# Substitutions in a minibinder against a mycobacterial pyridoxamine 5'-phosphate oxidase domain protein

The target is a Mycobacterium protein containing a pyridoxamine 5'-phosphate oxidase N-terminal domain, and the binder is a helical minibinder of 65 residues.

Target sequence: MHLQRLIDVSRSRDHFDALARVLGRRKFATVATLGKDGRPHATEVIYAMSEPGEPVCFYVTTRTATRKVHNILACPDVAFVVPLARISAPWFPPRAAQFQGTAEIVDGQEEGALRAFNSSWFLRRILSTERRIVSRSGDLCFIRIRPDPVIFTYGVGMSVWKTLRRPKEAAGRIAIPADRLSER

Starting binder: SAFERLLRLFEEILRAASSGNSPKARELLEQFNDQFAENADRISDEEFLRLYPLLRDFWDKFFDQ

Structure prediction before any mutation:
Amino acid sequence: MHLQRLIDVSRSRDHFDALARVLGRRKFATVATLGKDGRPHATEVIYAMSEPGEPVCFYVTTRTATRKVHNILACPDVAFVVPLARISAPWFPPRAAQFQGTAEIVDGQEEGALRAFNSSWFLRRILSTERRIVSRSGDLCFIRIRPDPVIFTYGVGMSVWKTLRRPKEAAGRIAIPADRLSER
Amino acid sequence: SAFERLLRLFEEILRAASSGNSPKARELLEQFNDQFAENADRISDEEFLRLYPLLRDFWDKFFDQ
């Protein structure tokens, strides 16, 4: 059997640790879900990454009566895109990380989600605000997203000038270390 | 104030969305998200309670049907 091309995946722990630090500091992402009609739906979300030393996952706070929750309950396959450029200008290339993964709806008291949302002052305020809203109008839950073992990146680990000079080299693939993957 | 600036930016997002200019609305929303996270320490708990649900409801109603 011949494979036409093998994809170079970095298995460097240092590359993953650098990516994880940036992902742990970002707060916003786009999540794509599949509707029951088979069409993709995308929306912006606030997320919290699991803590270092835990299996990698991404928690999204949401209400139970939303399109993304209904889609995930029907089909758990999702895509997740995190823009990484904090200072962006029209002439600079974007930086991002993205992956496919499996999502599930977990209870609003899920301990892993609570730890993740308590990891920063901003996320704590988001969680406390949602709890105040929900006590007046509905139920709170989390989406737990477990990424596939390889995260795709653009412009990560490169200077802006190197990215502009060598844009075809800007694409990358970083493996999640085995000890940070969810059990199988 | 940071709160007043964020509210005015959100009003611009709503105007762009209601006029059907989705590319403009998405551009302004990215600016809003960054400024919201960067300036959250200058926003009171009551102002946060007013502002955050507007953003969340916008996401749920206009981009996630």
């Amino acid at each position: 059997m011949h494979l036409q091309r093998l994809i170079d995946v970095s298995r460097s722990r240092d590359h993953f640790d650098a990516l994880a630090r940036v992902l742990g500091r970002r707060k916003f992402a786009t999540v794509a879900t599949l509707g029951k009609d088979g069409r993709p739906h995308a929306t912006e979300v606030i997320y919290a990454m699991s803590e270092p030393g835990e299996p990698v996952c991404f928690y999204v706070t949401t209400r139970t009566a939303t399109r993304k929750v209904h889609n995930i309950l029907a089909c758990p396959d999702v895509a997740f895109v995190v823009p990484l450029a904090r200072i962006s200008a029209p002439w600079f290339p974007p930086r991002a990380a993205q992956f496919q993964g499996t999502a599930e709806i977990v209870d609003g008291q899920e301990e892993g989600a609570l730890r993740a949302f308590n990891s920063s002052w901003f996320l704590r305020r988001i969680l406390s605000t949602e709890r105040r809203i929900v006590s007046r109008s509905g139920d709170l839950c989390f989406i737990r997203i477990r990424p596939d073992p390889v995260i795709f990146t653009y412009g990560v680990g490169m200077s802006v000038w190197k990215t502009l000079r060598r844009p075809k080299e800007a694409a990358g693939r970083i493996a999640i270390p085995a000890d940070r993957l969810s059990e199988r | 104030s940071a709160f007043e600036r964020l509210l005015r930016l959100f009003e611009e997002i709503l105007r762009a969305a209601s006029s059907g200019n989705s590319p403009k609305a998405r551009e302004l929303l990215e600016q809003f998200n960054d400024q919201f996270a960067e300036n959250a320490d200058r926003i009171s708990d009551e102002e946060f309670l007013r502002l955050y649900p507007l953003l969340r409801d916008f996401w749920d109603k206009f981009f996630d049907q």

The site spans a helical stretch of the target from Trp121 to Arg132, strand residues including Phe28 and His41 to Ile46, and nearby residues such as Arg67, Lys68 and Arg86. The binder faces it with its second and third helices, the loop between them and its C-terminus. All structures and binding effects here are computed, not measured, and so remain predictions. Each variant is made from and compared with the reference, the best design up to that point. Substitutions are always in the binder.

(1) Ser44Thr changes a binder loop residue whose backbone hydrogen-bonds to target Arg125. The modelled interaction gets weaker, and the starting design remains the reference. The variant has no reliable placement on the target. Threonine's branch may disturb the loop shape that presents this backbone.

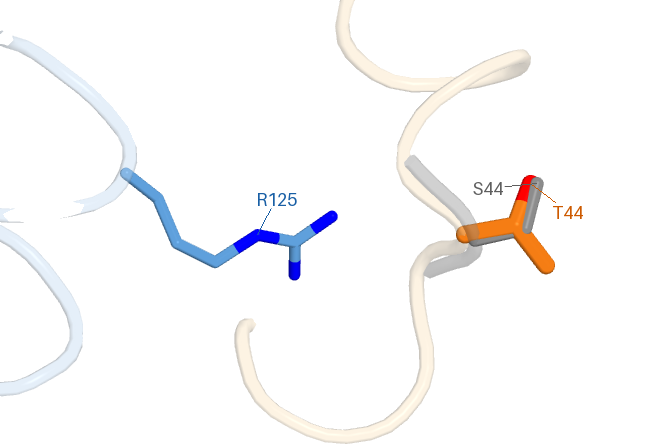
Ser44Thr overlaid on the earlier design's pose near target Arg125, with the old side chain gray, the new one orange and target residues blue. Throughout, dashed lines are the polar contacts of just the one model drawn; only those that persist from model to model count as bonds in the text.

(2) Ala40Asp lies in the same loop, where alanine rests against target Trp121 and Phe122 and its backbone hydrogen-bonds to Arg125. A weaker modelled interaction results, and alanine stays. The binding geometry becomes uncertain, plausibly because a carboxylate is costly to bury against aromatic rings.

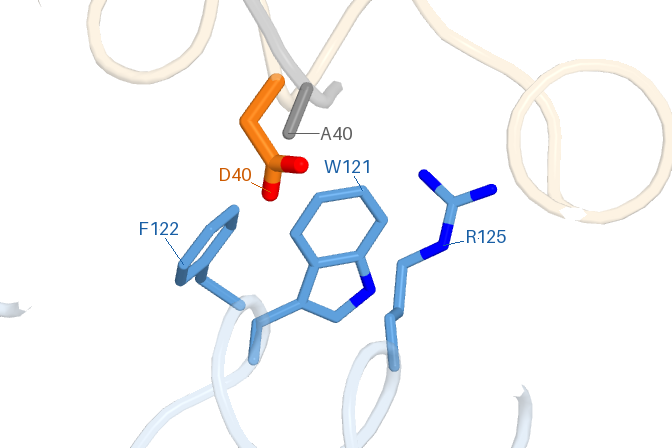
Ala40Asp overlaid on the earlier design's pose, with target Trp121, Phe122 and Arg125.

(3) Ala37Val enlarges a second-helix residue that contacts target Phe122. The modelled interaction becomes much stronger, and this variant is the new reference. Valine keeps Phe122 and also reaches target Lys27 and Phe28, probably filling a nonpolar gap that alanine leaves open. The gain comes despite the loss of binder Glu38's salt bridge to target Arg86 and binder Asp64's contact with target Arg67.

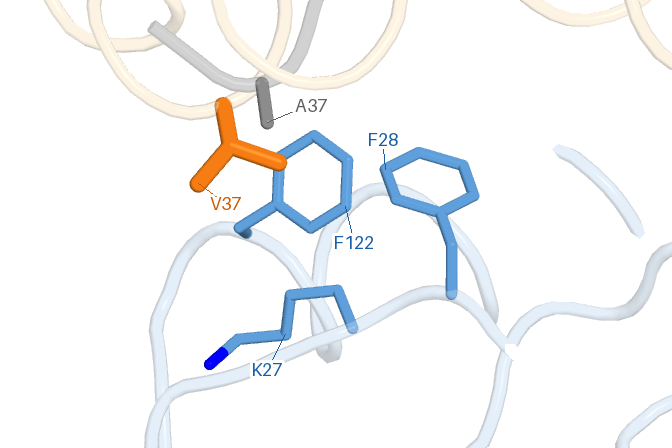
Ala37Val with target Lys27, Phe28 and Phe122.

(4) Asp45Val replaces the residue at the start of the third helix that forms a salt bridge with target Arg125. The modelled interaction is much weaker, so the substitution is dropped. No dependable complex emerges. Valine likely suits this arginine-rich edge poorly, having no charge to offer it.

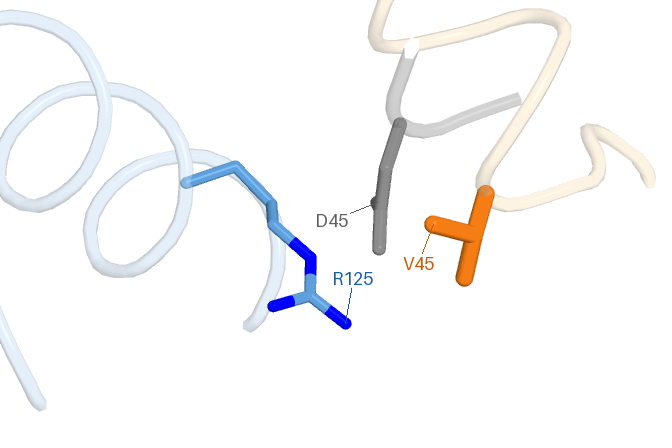
Asp45Val with target Arg125.

(5) Ala40Leu/Tyr52Phe alters the loop alanine beside target Trp121 and Phe122, along with a third-helix tyrosine that lies against target Ile126, Thr129 and Glu130 and hydrogen-bonds to the last. The pair greatly weakens the modelled interaction and is not kept. The binder's position is unresolved. Leucine may crowd the aromatic rings, and phenylalanine lacks the hydroxyl for Glu130, but the two effects cannot be separated.

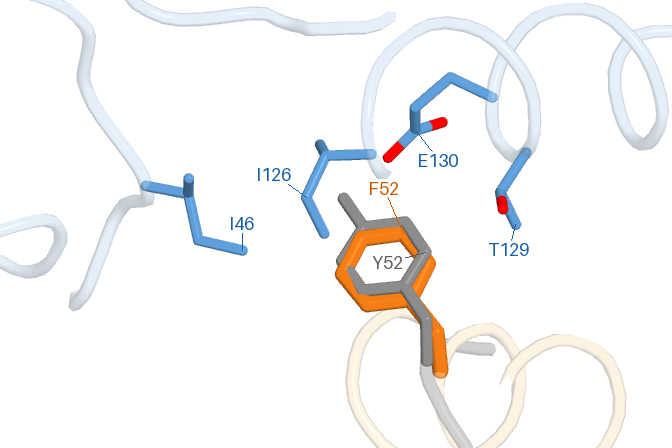
Tyr52Phe with target Ile46, Ile126, Thr129 and Glu130.

(6) Asn33Trp/Gln65Glu changes a second-helix asparagine that touches target Phe28 and hydrogen-bonds to Glu44, and the terminal glutamine, which has no stable contact. The modelled interaction is essentially unchanged, and the reference stands. Trp33 lies against target Phe28 and Ile46, while Glu65 hydrogen-bonds to target Thr43 and the backbone of Arg67 and Lys68, and forms a salt bridge with Lys68. These additions may be offset by the loss of the Glu44 hydrogen bond and of binder Trp59's contact with Phe28.

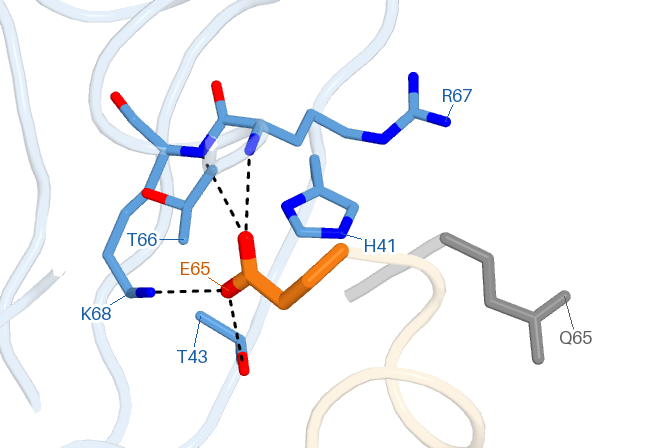
Gln65Glu with target His41, Thr43, Thr66, Arg67 and Lys68.

(7) Asn33His changes only the asparagine next to target Phe28 and Glu44. The modelled interaction holds about level, and the reference is retained. Histidine touches both residues without the hydrogen bond, which suggests that this bond is dispensable when other contact takes its place.

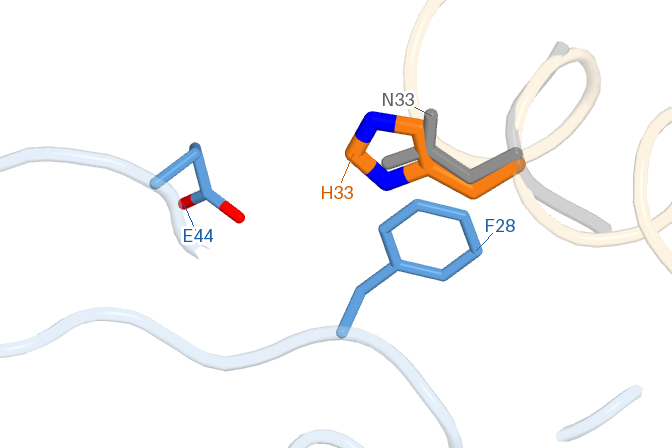
Asn33His with target Phe28 and Glu44.

(8) Tyr52Arg replaces the ring that sits against target Ile126, Thr129 and Glu130. The modelled interaction weakens sharply, and tyrosine stays. The variant finds no settled binding mode. Arginine could in principle pair with Glu130, but it probably cannot reproduce tyrosine's combination of a flat nonpolar face and a polar tip.

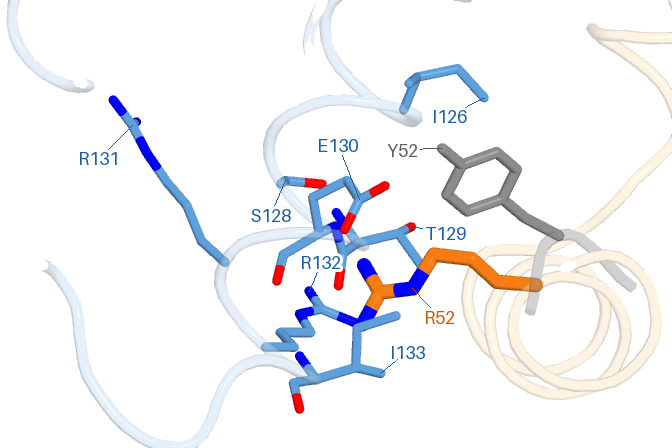
Tyr52Arg overlaid on the earlier design's pose, with target Ile126, Thr129, Glu130 and Arg132 among the residues drawn.

(9) Glu30Tyr/Phe48Glu changes a second-helix glutamate that only grazes target Arg86 and a third-helix phenylalanine nestled against target Arg125 and Ile126. The result is a much weaker modelled interaction, and both are discarded. The complex is poorly defined. Placing a charge against Ile126 is a likely cost, though Tyr30 may contribute.

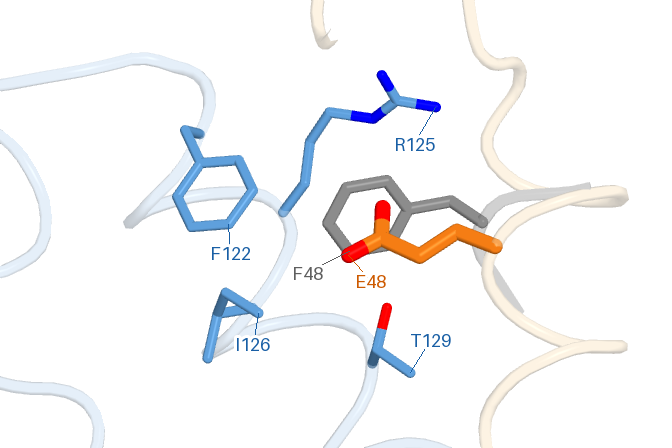
Phe48Glu overlaid on the earlier design's pose, with target Phe122, Arg125, Ile126 and Thr129.

(10) Leu29Phe/Phe48Met combines a change at a second-helix leucine, in marginal contact with target Glu44, with another at the ring beside Arg125 and Ile126. Here the modelled interaction is far weaker, leaving the reference in place. No trustworthy arrangement is predicted. Methionine is nonpolar but may lack the ring's rigid shape, or the bulkier Phe29 may be responsible.

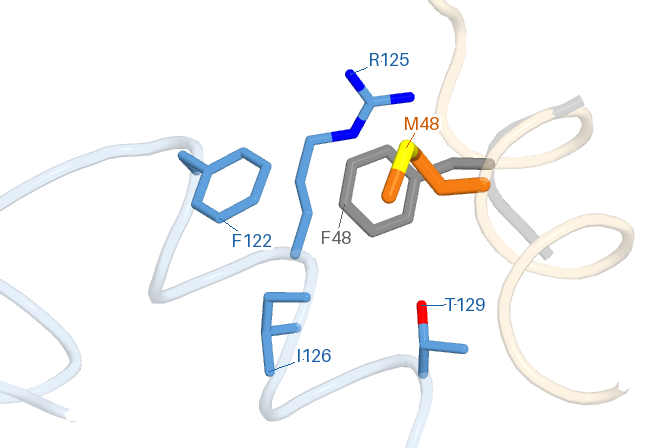
Phe48Met overlaid on the earlier design's pose, with target Phe122, Arg125, Ile126 and Thr129.

(11) Phe48Arg/Asp60Glu replaces the same ring and lengthens a third-helix aspartate that forms a salt bridge with target Arg63. The modelled interaction gets much weaker, and neither is carried forward. The variant cannot be placed with confidence. Glu60 preserves the charge, so suspicion falls on a positive Arg48 beside target Arg125, although the pair does not isolate it.

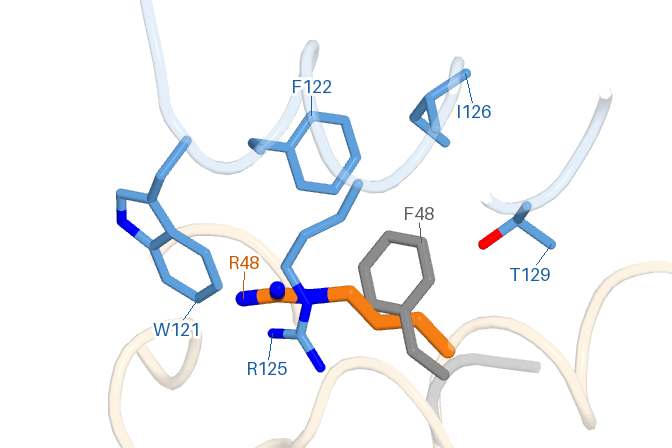
Phe48Arg overlaid on the earlier design's pose, with target Trp121, Phe122, Arg125, Ile126 and Thr129.

(12) Val37Leu/Leu49Ala enlarges the valine set among target Lys27, Phe28 and Phe122, and shortens a third-helix leucine that leans on target Arg132. Together they weaken the modelled interaction greatly and are rejected. The docking is uncertain. Leucine may overfill the space that valine fits, alanine may give up useful contact with Arg132, or both.

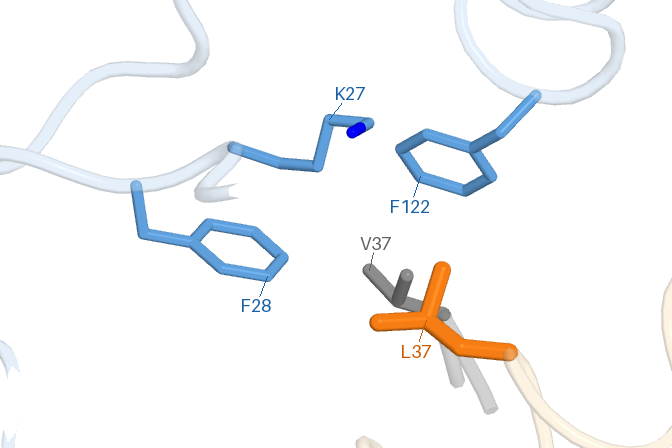
Val37Leu with target Lys27, Phe28 and Phe122.

(13) Phe48His puts a smaller, polar ring in place of the one against target Arg125 and Ile126. A much weaker modelled interaction follows, and phenylalanine remains. Again the binder has no well-defined position. This single substitution suggests that aromaticity is not enough, and that size and nonpolar character also matter.

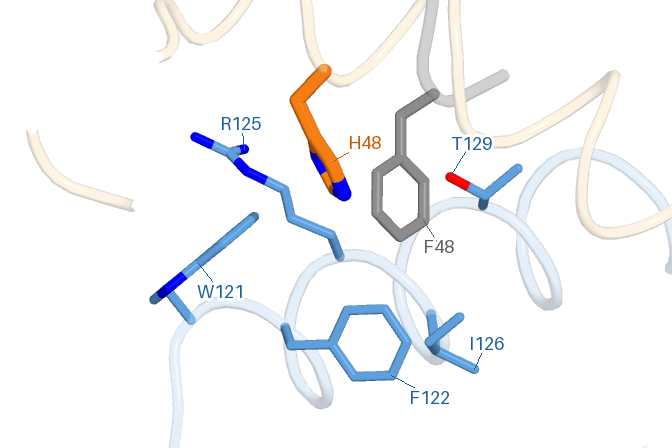
Phe48His overlaid on the earlier design's pose, with target Trp121, Phe122, Arg125, Ile126 and Thr129.

(14) Arg26Gln/Asn33Ala changes a second-helix arginine with no persistent target contact and the asparagine beside target Phe28 and Glu44. The modelled interaction weakens, so the reference is kept. Gln26 also stays clear of the target. Ala33 retains Phe28 but loses Glu44, and binder Leu49 loses target Arg132. Shortening position 33 with no replacement contact is a plausible cause, though the changes come together.

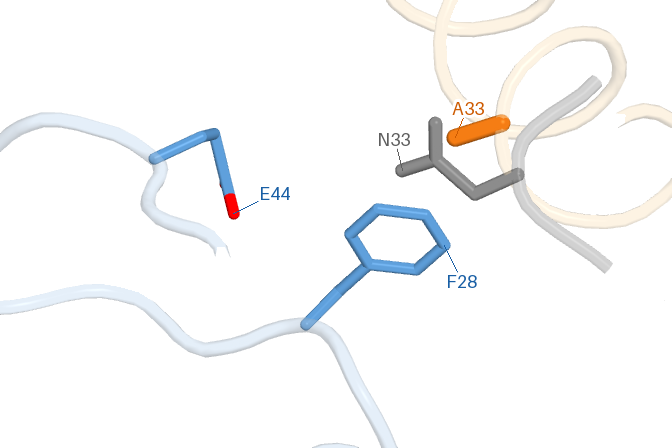
Asn33Ala with target Phe28 and Glu44.

(15) Asn33Lys/Arg56Leu changes that asparagine and a third-helix arginine that forms a salt bridge with target Glu130 while pressing against the like-charged target Arg63. The modelled interaction gets stronger, and the variant becomes the reference. Lys33 keeps Phe28 and forms a salt bridge with target Glu44, which also gains a hydrogen bond from binder Trp59, although binder Glu30 now brings a like charge near it. Leu56 only brushes target Glu130 and Ile133. The new charge pair, relief of the repulsion with Arg63, or both may explain the gain.

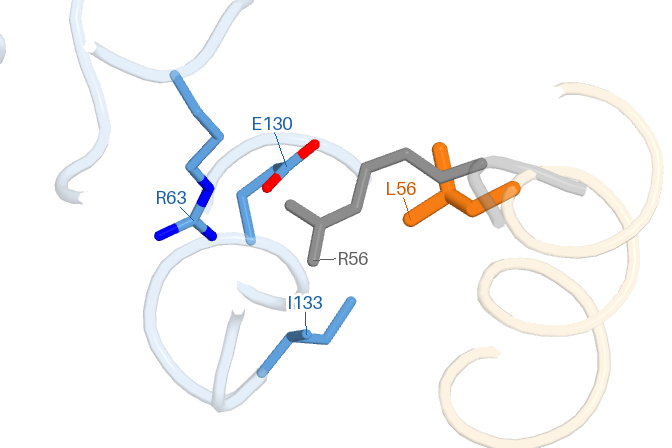
Arg56Leu with target Arg63, Glu130 and Ile133.

(16) Asp45Glu/Gln65His lengthens the acid paired with target Arg125 and replaces the terminal glutamine, now in faint contact with target Thr43 and Arg67. The pair strengthens the modelled interaction and is adopted as the reference. Glu45 lies along Arg125 and shifts its salt bridge to target Arg132. His65 hydrogen-bonds to target Thr43, Lys68 and the Glu44 backbone, and touches Val45. Binder Phe63 and Asp64 gain contact with target Glu44 and Arg67, respectively, while binder Ala40 loses its backbone bond to Arg125. A better-anchored terminus and the acid's longer reach are both possible contributors.

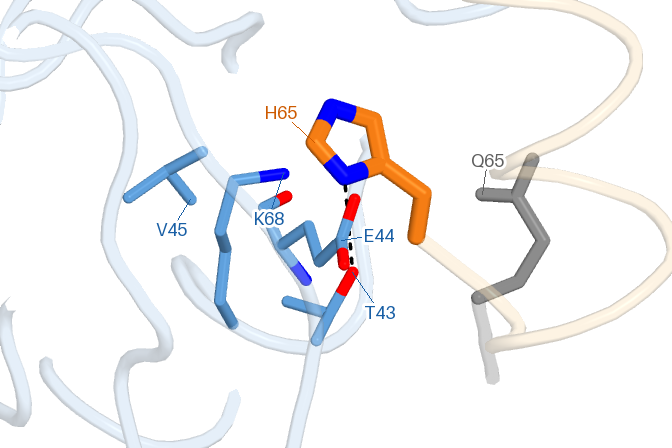
Gln65His with target Thr43, Glu44, Val45 and Lys68.

(17) Asp34Trp/Pro53Phe replaces a second-helix aspartate that forms salt bridges with target Arg26 and Arg86, and a third-helix proline touching target Ile133. The modelled interaction is weaker, and the reference does not change. Trp34 lies against target Arg26, Leu84 and Arg86 and hydrogen-bonds to the Ala85 backbone, while Phe53 still reaches only Ile133. Binder Glu30 gains a salt bridge to target Arg26, but binder Lys33 comes near that same positive charge, and binder Leu49, Asp64 and His65 each lose a contact. The added bulk apparently fails to repay these losses and the aspartate's charge pairing.

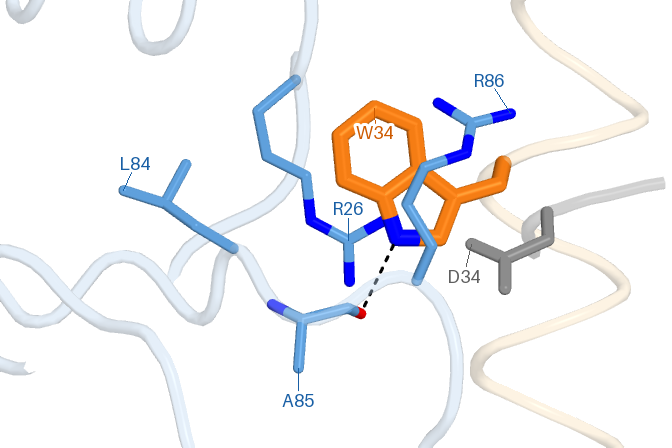
Asp34Trp with target Arg26, Leu84, Ala85 and Arg86.

(18) Phe48Ile replaces the ring that, in this reference, contacts target Phe122, Arg125 and Ile126. The modelled interaction gets far weaker, and the substitution is not kept. No credible complex is obtained. Isoleucine is nonpolar but shorter and branched, so this position probably needs phenylalanine's broad, flat shape as well as its hydrophobicity.

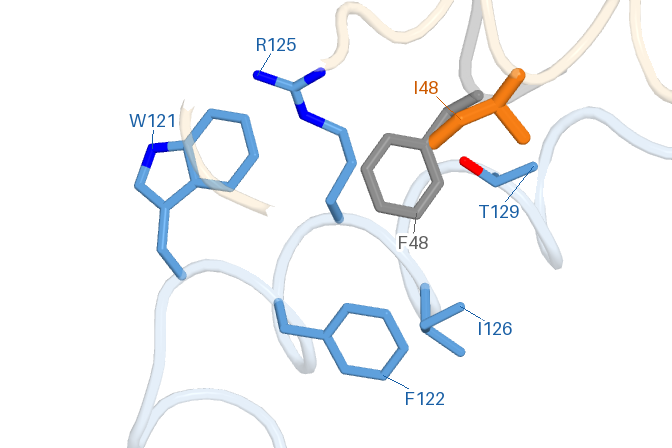
Phe48Ile overlaid on the earlier design's pose, with target Trp121, Phe122, Arg125, Ile126 and Thr129.

The best design is variant 16, which carries Asn33Lys/Ala37Val/Asp45Glu/Arg56Leu/Gln65His. Its modelled interaction is much stronger than that of the starting design, and its interface is predicted with confidence.

Final binder: SAFERLLRLFEEILRAASSGNSPKARELLEQFKDQFVENADRISEEEFLRLYPLLLDFWDKFFDH

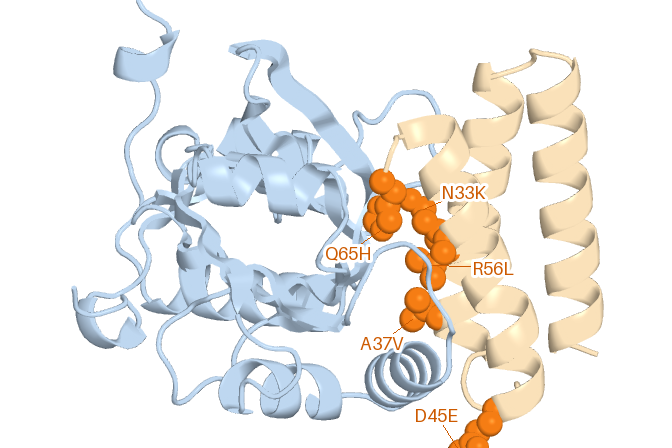
The whole final complex, with the target pale blue, the binder pale orange and side chains that differ from the start shown as orange spheres.

The predictions favor a closely fitted nonpolar center. Binder Val37 joins target Phe28 and Phe122 and gives the only large gain. Binder Phe48 covers target Phe122, Arg125 and Ile126, and every variant replacing it fares much worse. Binder Tyr52 supplies a ring for target Ile126 and a hydrogen bond for Glu130. Binder Trp59, never varied, lies across target Phe28 and Glu44 to Ile46.

Around this center, the predictions favor complementary charges and polar contacts, though the gains here come from paired substitutions. The preferred binder has acids at positions 34 and 45 for the target's arginines, lysine at 33 for target Glu44, an uncharged residue at 56 near target Arg63, and histidine at 65 for target Thr43 and Lys68. The predictions argue against disturbing the small loop residues Ala40 and Ser44, removing the acid at 45, or replacing the rings at 48 and 52. Extra bulk at 34 or beyond valine at 37 is also suspect, though each is tested only alongside another change.